# Shaping a nanobody against an anti-sigma factor

A lone phenylalanine supplies the only aromatic ring in this site on an anti-sigma factor from Actinomycetes. The rest is a largely helical surface of aliphatic, small polar and charged side chains.

Target sequence: MGDPQATNGDLVELSVPASSAYLAVLRTTSAGLGARLGLTLDDIEDLRIAVDEACAMLLPIAQANAHLNCRFQLHDDALEVIVSVAAARTELPARDSFAWTVLSALAGEVYSSIDNGRVTITLRKNRG

Starting nanobody sequence: QVQLQESGGGLVQAGGSLRLSCAASGRIDRFISFGWYRQAPGKERELVATIFRGGRTAYADSVRGRFTIARDNAKNTVYLQMNSLNPEDTAVYYCNAGDWSGGESERPHYWGQGTQVTVSS

This is the structural model for those sequences.
């Protein structure tokens, strides 16, 4: 049994101001890394939408002048997208809301966490 | 600007079927999502079904297996086939289309005016 982080998984990390003006950067990076992983065009589009939705959930709760930190962890058969922000409020939409329904439909595996005022949403898109 | 026009609502008996249509005034292949929400009296608006540009669909748990969403880009129309209707499906159904933000906008961006669906026992 191997540790997924012990060998050769590439990591790309971005920090952008927590503003809708910069979401296109995250969407474009997601598409480029999805293409590198060999996702289909439809899966890449789904990933872009999921990243956009995850960011849309974080922007309203972000502290003033906060940054969205996004870590893109490449695995052999998946792209993991980890978006976080220093939050002024740690309240996310209810897990049965349309936002979570959308994320689950598009990404498949979705997780969230709150730690020391930082809210994180993790998406894992598997190459089928 | 895009206008959305719903049709197909009405009164139906429990166990019956209806097909809703949502026609857009412009091209729908630009939208990243297209679908339906509903709002029953005294309740918040909730997702019913949506179809994404890539073809994946999302359904509320309460309608999964009974409702089917389909998209016809040539007609700029999205359909909702509603089978095995029950009184809990009674609501105003709204068509919705989401776009990429033009840098500033959040989704969803466009809503229809709604069509009433009433299911009697």
């Amino acid at each position: 049994m191997g540790d997924p982080q012990a060998t050769n998984g590439d990591l790309v990390e971005l920090s952008v101001p927590a503003s809708s003006a910069y979401l296109a950067v995250l969407r474009t990076t997601s598409a480029g890394l999805g293409a590198r992983l060999g996702l289909t065009l439809d899966d890449i589009e789904d990933l872009r939408i999921a990243v956009d939705e995850a960011c849309a959930m974080l922007l309203p709760i972000a502290q003033a002048n906060a940054h969205l930190n996004c870590r893109f962890q490449l695995h052999d058969d998946a792209l993991e997208v980890i978006v976080s922000v220093a939050a002024a409020r740690t309240e996310l939409p209810a897990r049965d809301s349309f936002a979570w329904t959308v994320l689950s439909a598009l990404a498949g595996e979705v997780y969230s966490s709150i730690d020391n005022g930082r809210v994180t949403i993790t998406l894992r898109k598997n190459r089928g | 600007q895009v206008q959305l026009q719903e049709s197909g609502g009405g009164l139906v008996q429990a166990g019956g079927s209806l097909r809703l249509s949502c026609a857009a005034s412009g091209r729908i292949d630009r939208f990243i999502s297209f679908g339906w929400y509903r709002q029953a009296p005294g309740k918040e608006r909730e997702l019913v079904a949506t179809i994404f540009r890539g073809g994946r669909t999302a359904y509320a748990d309460s309608v999964r297996g009974r409702f089917t969403i389909a998209r016809d880009n040539a007609k700029n129309t999205v359909y909702l086939q509603m089978n095995s209707l029950n009184p809990e499906d009674t609501a105003v159904y709204y068509c919705n289309a989401g776009d990429w933000s033009g840098g500033e906008s959040e989704r969803p961006h466009y809503w229809g005016q709604g069509t009433q669906v009433t299911v009697s026992s």

All structures and binding changes here were computed, and none was checked by experiment. Residues are numbered sequentially along each chain, not by an antibody scheme. Every change was made in the binder, on the best design so far, called the baseline.

At the start, binder I32, F52 and W100 met target I49, while framework Y37 and L47 lay against target F98. Binder R53, R56 and R107 formed salt bridges with the target's acids.

## 1. E106L

E106L, in CDR3, was predicted to benefit binding. The glutamate had made no steady contact. In a shifted pose, the leucine packed against target F98 and V102, and its backbone hydrogen-bonded to target E53. Covering nonpolar surface plausibly helped, and this mutant became the baseline.

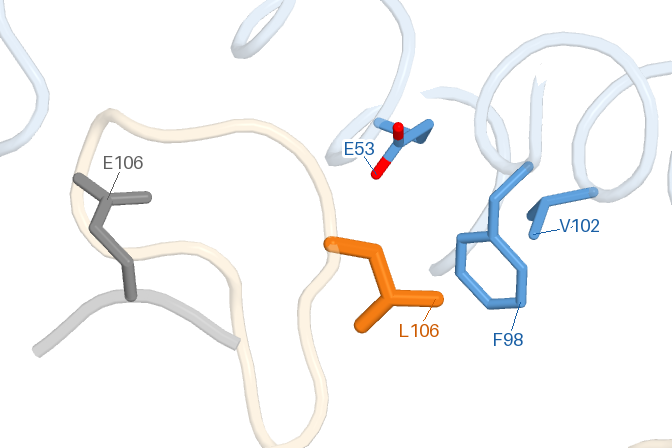
E106L near target E53, F98 and V102, with the old binder overlaid on the new pose (old side chain gray, new orange, target residues blue). The close-ups each come from a single predicted structure, whose polar contacts are dashed; the text counts only contacts that most of the models share.

## 2. R53L, G102F, G103D

Next to the baseline, this mutant was predicted to bind far worse. It could not be placed reliably on the target. In CDR2, R53 had formed a salt bridge with target E45, which leucine cannot do, while both CDR3 glycines had grazed target S20. Lost charge or a crowded loop could be responsible.

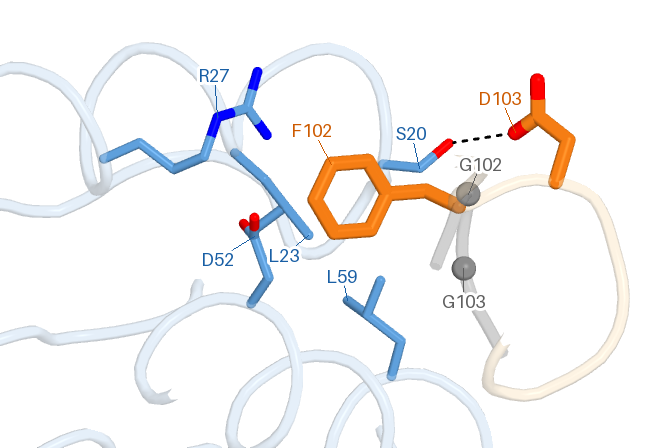
G102F and G103D with target S20, L23, R27, D52 and L59.

## 3. F52W

F52W seemed to hurt predicted binding. The CDR2 phenylalanine had rested on target I49, V102 and L106. Tryptophan kept those partners and added target A105, so the contacts alone do not explain the loss. Perhaps the patch suits a ring of phenylalanine's size.

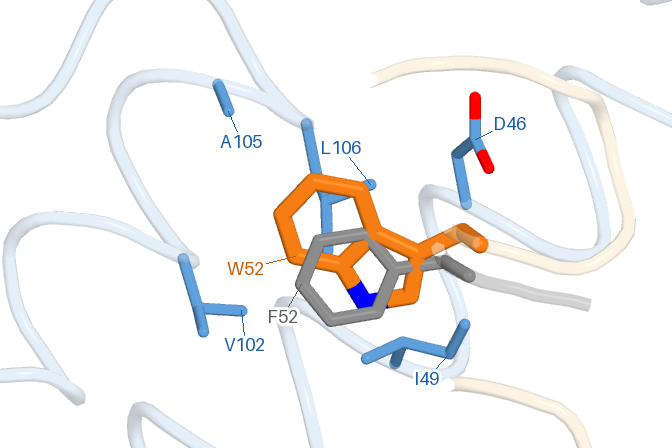
F52W with target I49, V102, A105 and L106.

## 4. F52I, G103Y

With F52I and G103Y, interaction was predicted to be strongly disfavoured. No dependable pose emerged. Isoleucine removed the flat ring from the target's nonpolar patch, and tyrosine added bulk where glycine had skimmed target S20, L23, A56 and L59. Either could have spoiled the fit.

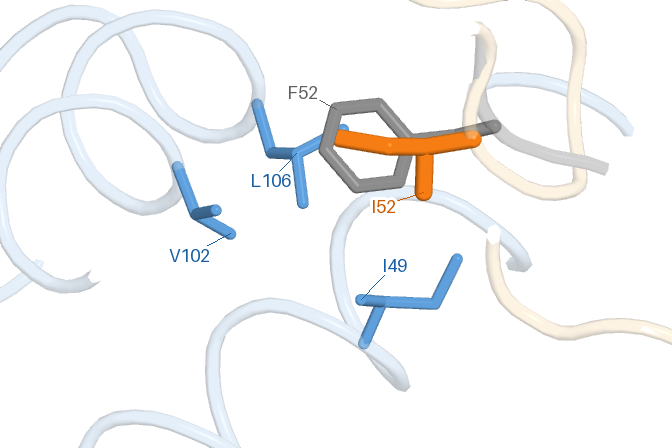
F52I overlaid on the baseline pose, with target I49, V102 and L106.

## 5. F52I, S105R

Together, F52I and S105R were predicted to be highly detrimental. The binding geometry was again uncertain. Besides losing the ring, the mutant replaced a small CDR3 serine that had hydrogen-bonded to target E53. Arginine might seem a natural partner for that acid, but this combination showed no benefit.

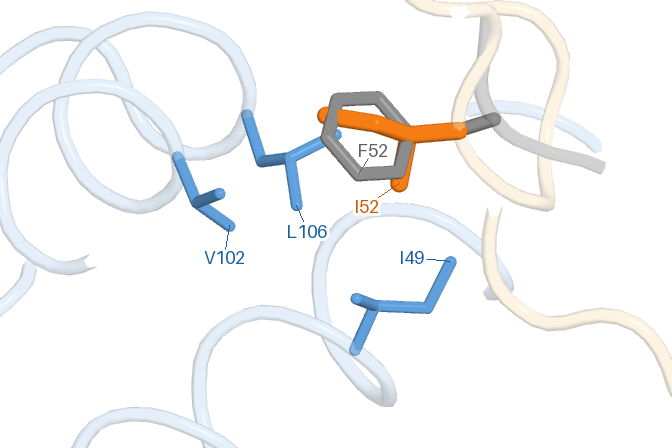
F52I placed on the baseline pose, beside target I49, V102 and L106.

## 6. F52W, R53Y, G54K

This CDR2 mutant bound far worse than the baseline in the model. It had no trustworthy pose. It combined the already unfavourable tryptophan with removal of the charge facing target E45. It also put a long lysine where glycine had brushed target D42, E45 and D46, and the separate effects could not be resolved.

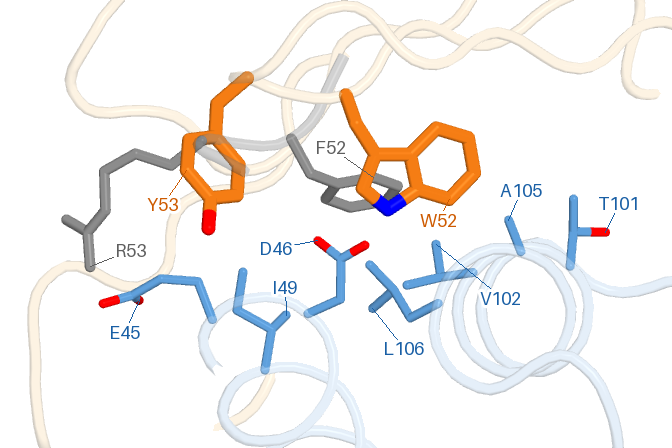
F52W and R53Y with target E45, D46, I49, V102 and L106.

## 7. R56E, E104V, S105I

These changes seemed to hurt predicted binding severely. No convincing complex formed. R56, in CDR2, had paired with target D43 and D46, which a glutamate would probably repel. In CDR3, E104 had only grazed target A56, but isoleucine could not replace the hydrogen bond from S105 to target E53.

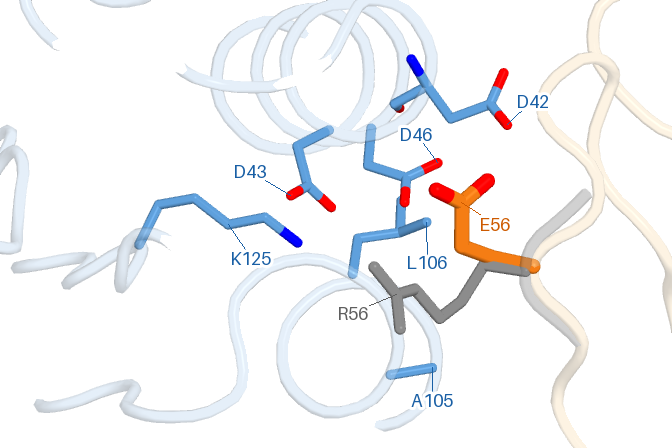
R56E overlaid on the baseline pose, with target D43, D46 and K125.

## 8. W100Y

Under W100Y, interaction was expected to be disfavoured. The CDR3 tryptophan had spanned target R27, R48, I49 and D52, whereas tyrosine reached only R27 and D52. The broader indole probably covers I49 and the nonpolar stems of the charged residues better.

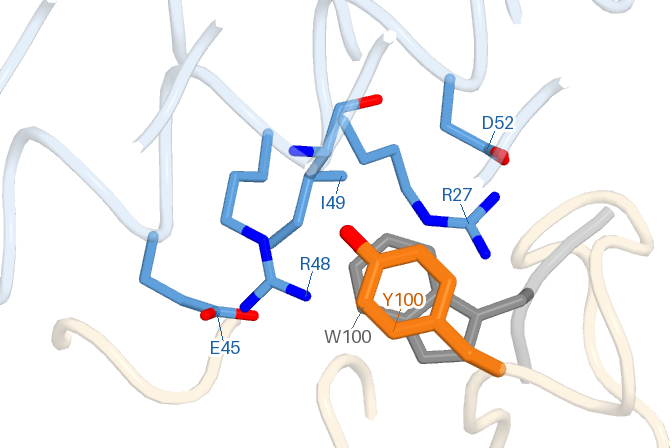
W100Y with target R27, R48, I49 and D52.

## 9. S101R, G102L, G103R

This set of CDR3 changes was predicted to be very detrimental. S101 had hydrogen-bonded to target D52 through backbone and side chain, and the glycines had lightly touched the target. None of the replacements held a steady contact, and binder W100 lost target R27, I49 and D52. The added bulk may have displaced the loop.

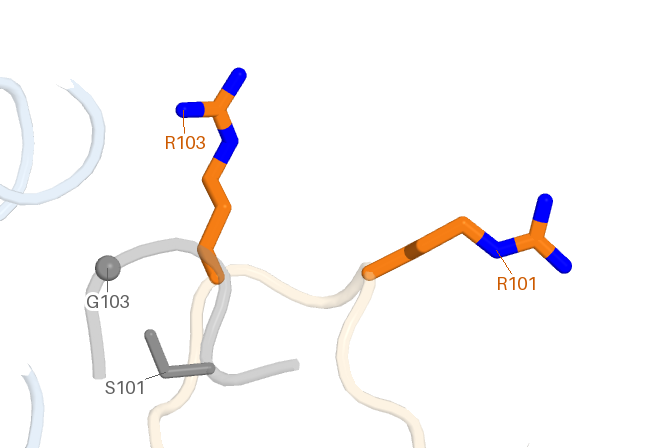
S101R and G103R, with the old binder overlaid on the new pose and no target residue close enough to draw.

## 10. R53Y

Compared with the baseline, R53Y was predicted to bind far worse. Tyrosine still lay against target E45, but the salt bridge was gone. That pairing apparently mattered more than arginine's unfavourable closeness to target R48.

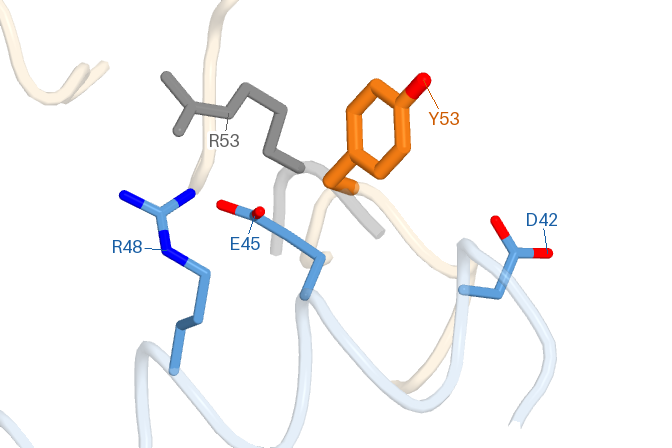
R53Y with target D42, E45 and R48.

## 11. G103S, S105Y

G103S with S105Y seemed to weaken modelled binding. Where glycine had made only glancing contact, S103 gained a backbone hydrogen bond to target S20. Y105 settled against target A56 but gave up the serine's bond to target E53. The new contacts may not have repaid that loss.

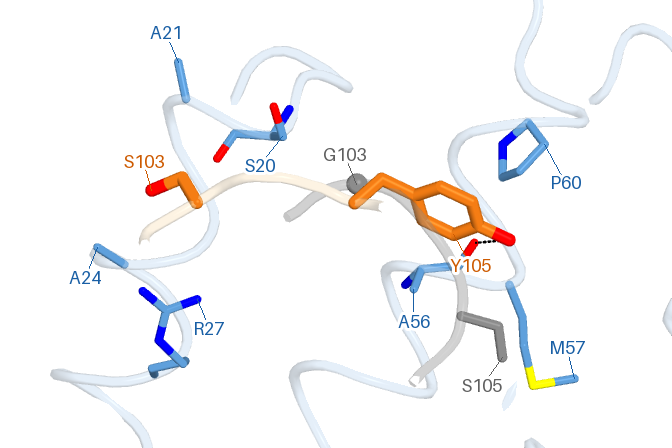
G103S and S105Y near target S20, R27 and A56, with the old binder overlaid on the new pose.

## 12. G54K, R56Q, S105T

For this mutant, interaction was predicted to be heavily disfavoured. Its placement was unreliable. Glutamine removed the charge facing target D43 and D46, lysine added bulk near target D42, and threonine branched the side chain that had bonded to target E53. Moving a positive charge along CDR2 did not preserve the interface in this combination.

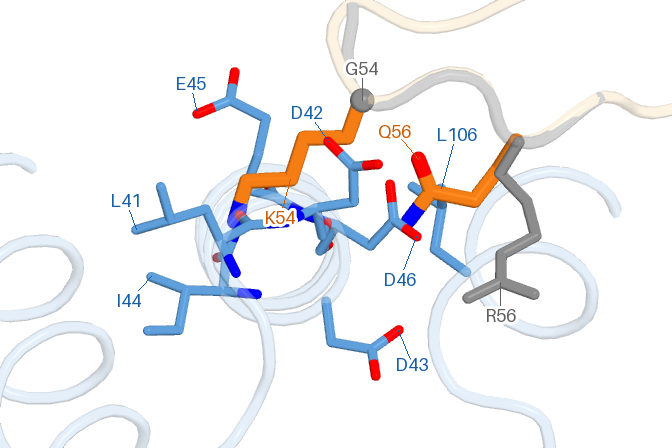
G54K and R56Q overlaid on the baseline pose, with target D42, D43, E45 and D46.

## 13. R53Y, E104I

R53Y with E104I was predicted to be detrimental, though less so than R53Y alone. Tyrosine again touched target E45 without a salt bridge. Position 104 traded a faint contact with target A56 for faint ones with target S20 and D52, which hardly explains the milder loss.

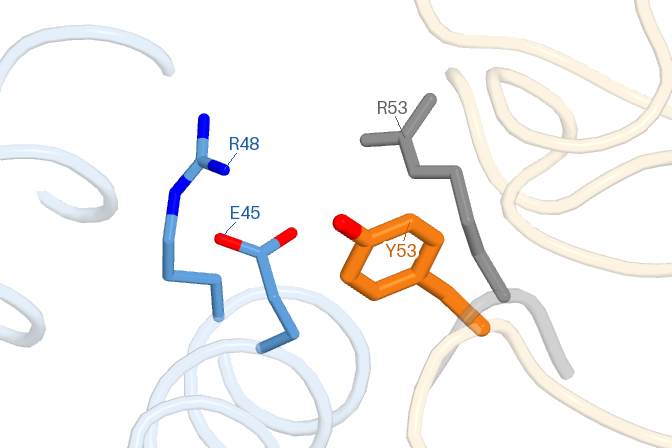
R53Y with target E45 and R48.

## 14. S33E, G54A

This mutant was predicted to bind better than the baseline. Alanine rested against target D42, which glycine had only brushed. In CDR1, S33 had lacked a steady contact, and E33 now sat near target E53, a like-charge pairing that does not explain a gain.

The pose also shifted: binder A58 reached target V102, while binder Y37 left target F98 and binder R56 left target L106. Neither change could be credited alone, and both joined E106L in the baseline.

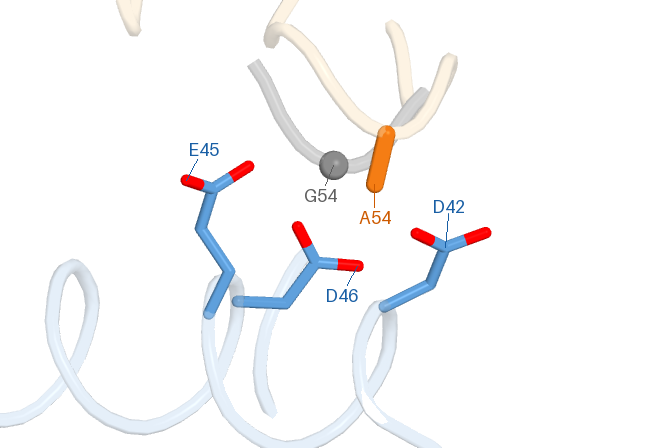
G54A with target D42, E45 and D46.

## 15. F52D, S105R, L106N

These changes seemed to damage predicted binding greatly. No credible pose was found. Aspartate put a charge against target I49, V102 and L106, probably a costly place to bury one. In this baseline, binder S105 and L106 had only skimmed the target around S20, though their replacements may also have contributed.

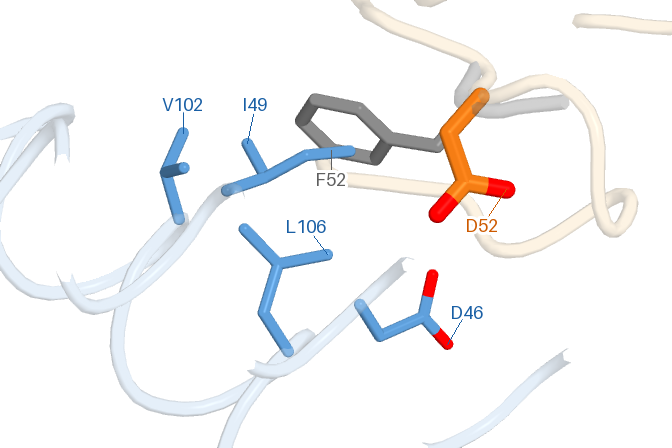
F52D overlaid on the baseline pose, with target D46, I49, V102 and L106.

## 16. S105G, L106E, P108Q

With these CDR3 changes, interaction was predicted to be favoured. Where serine had barely made contact, the G105 backbone hydrogen-bonded to target R27. The restored E106 hydrogen-bonded to target S20 and lay against S20 and A21, more than leucine had managed in this baseline. Position 108 still had no steady contact.

Binder E104 also gained a salt bridge with target R48, and binder R107 packed against target D52 and E53. Adding glycine and removing proline may have let the loop settle. All three changes were kept.

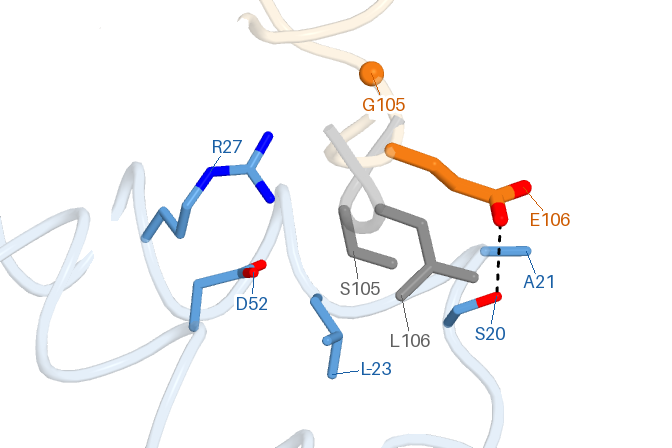
S105G and L106E with target S20, A21, R27 and D52.

## What the target wants from a binder

Mutant 16 was the best overall, predicted to bind far better than the start, with a confidently modelled interface. It carried S33E, G54A, S105G and P108Q, with position 106 back at glutamate.

Final nanobody sequence: QVQLQESGGGLVQAGGSLRLSCAASGRIDRFIEFGWYRQAPGKERELVATIFRAGRTAYADSVRGRFTIARDNAKNTVYLQMNSLNPEDTAVYYCNAGDWSGGEGERQHYWGQGTQVTVSS

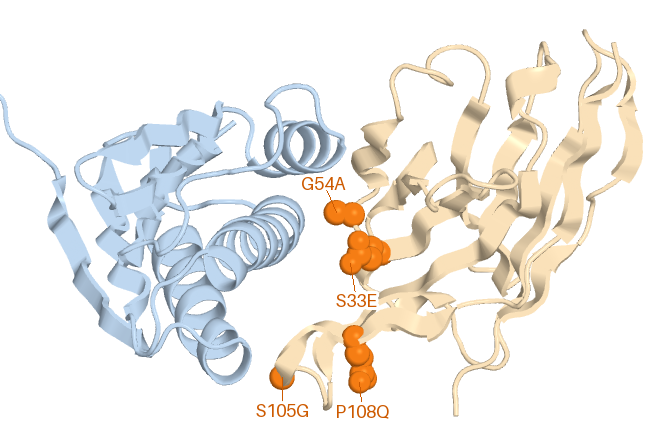
The final complex, with target pale blue, binder pale orange and side chains that differ from the start as orange spheres.

The predictions favour phenylalanine at binder position 52, over target I49, V102 and L106, and tryptophan at 100, across target R27, I49 and D52. Binder L47, T50, A58 and A60 covered target F98 in the best model, though none was varied.

They also favour arginines facing the target's acids. The evidence was clearest for binder R53 with target E45. Binder R56, paired with target D43 and D46, was changed only in combinations, and binder R107, paired with target D52 and E53, was never changed.

Elsewhere, the best model used small residues at binder 54, 101–103 and 105, and glutamates at 104 and 106 to meet target R48 and S20. The preference at 106 appeared to depend on the pose. The predictions argue against swapping the rings at 52 and 100 or removing the positive charges from CDR2, and, less directly, against bulk at the loops' small positions.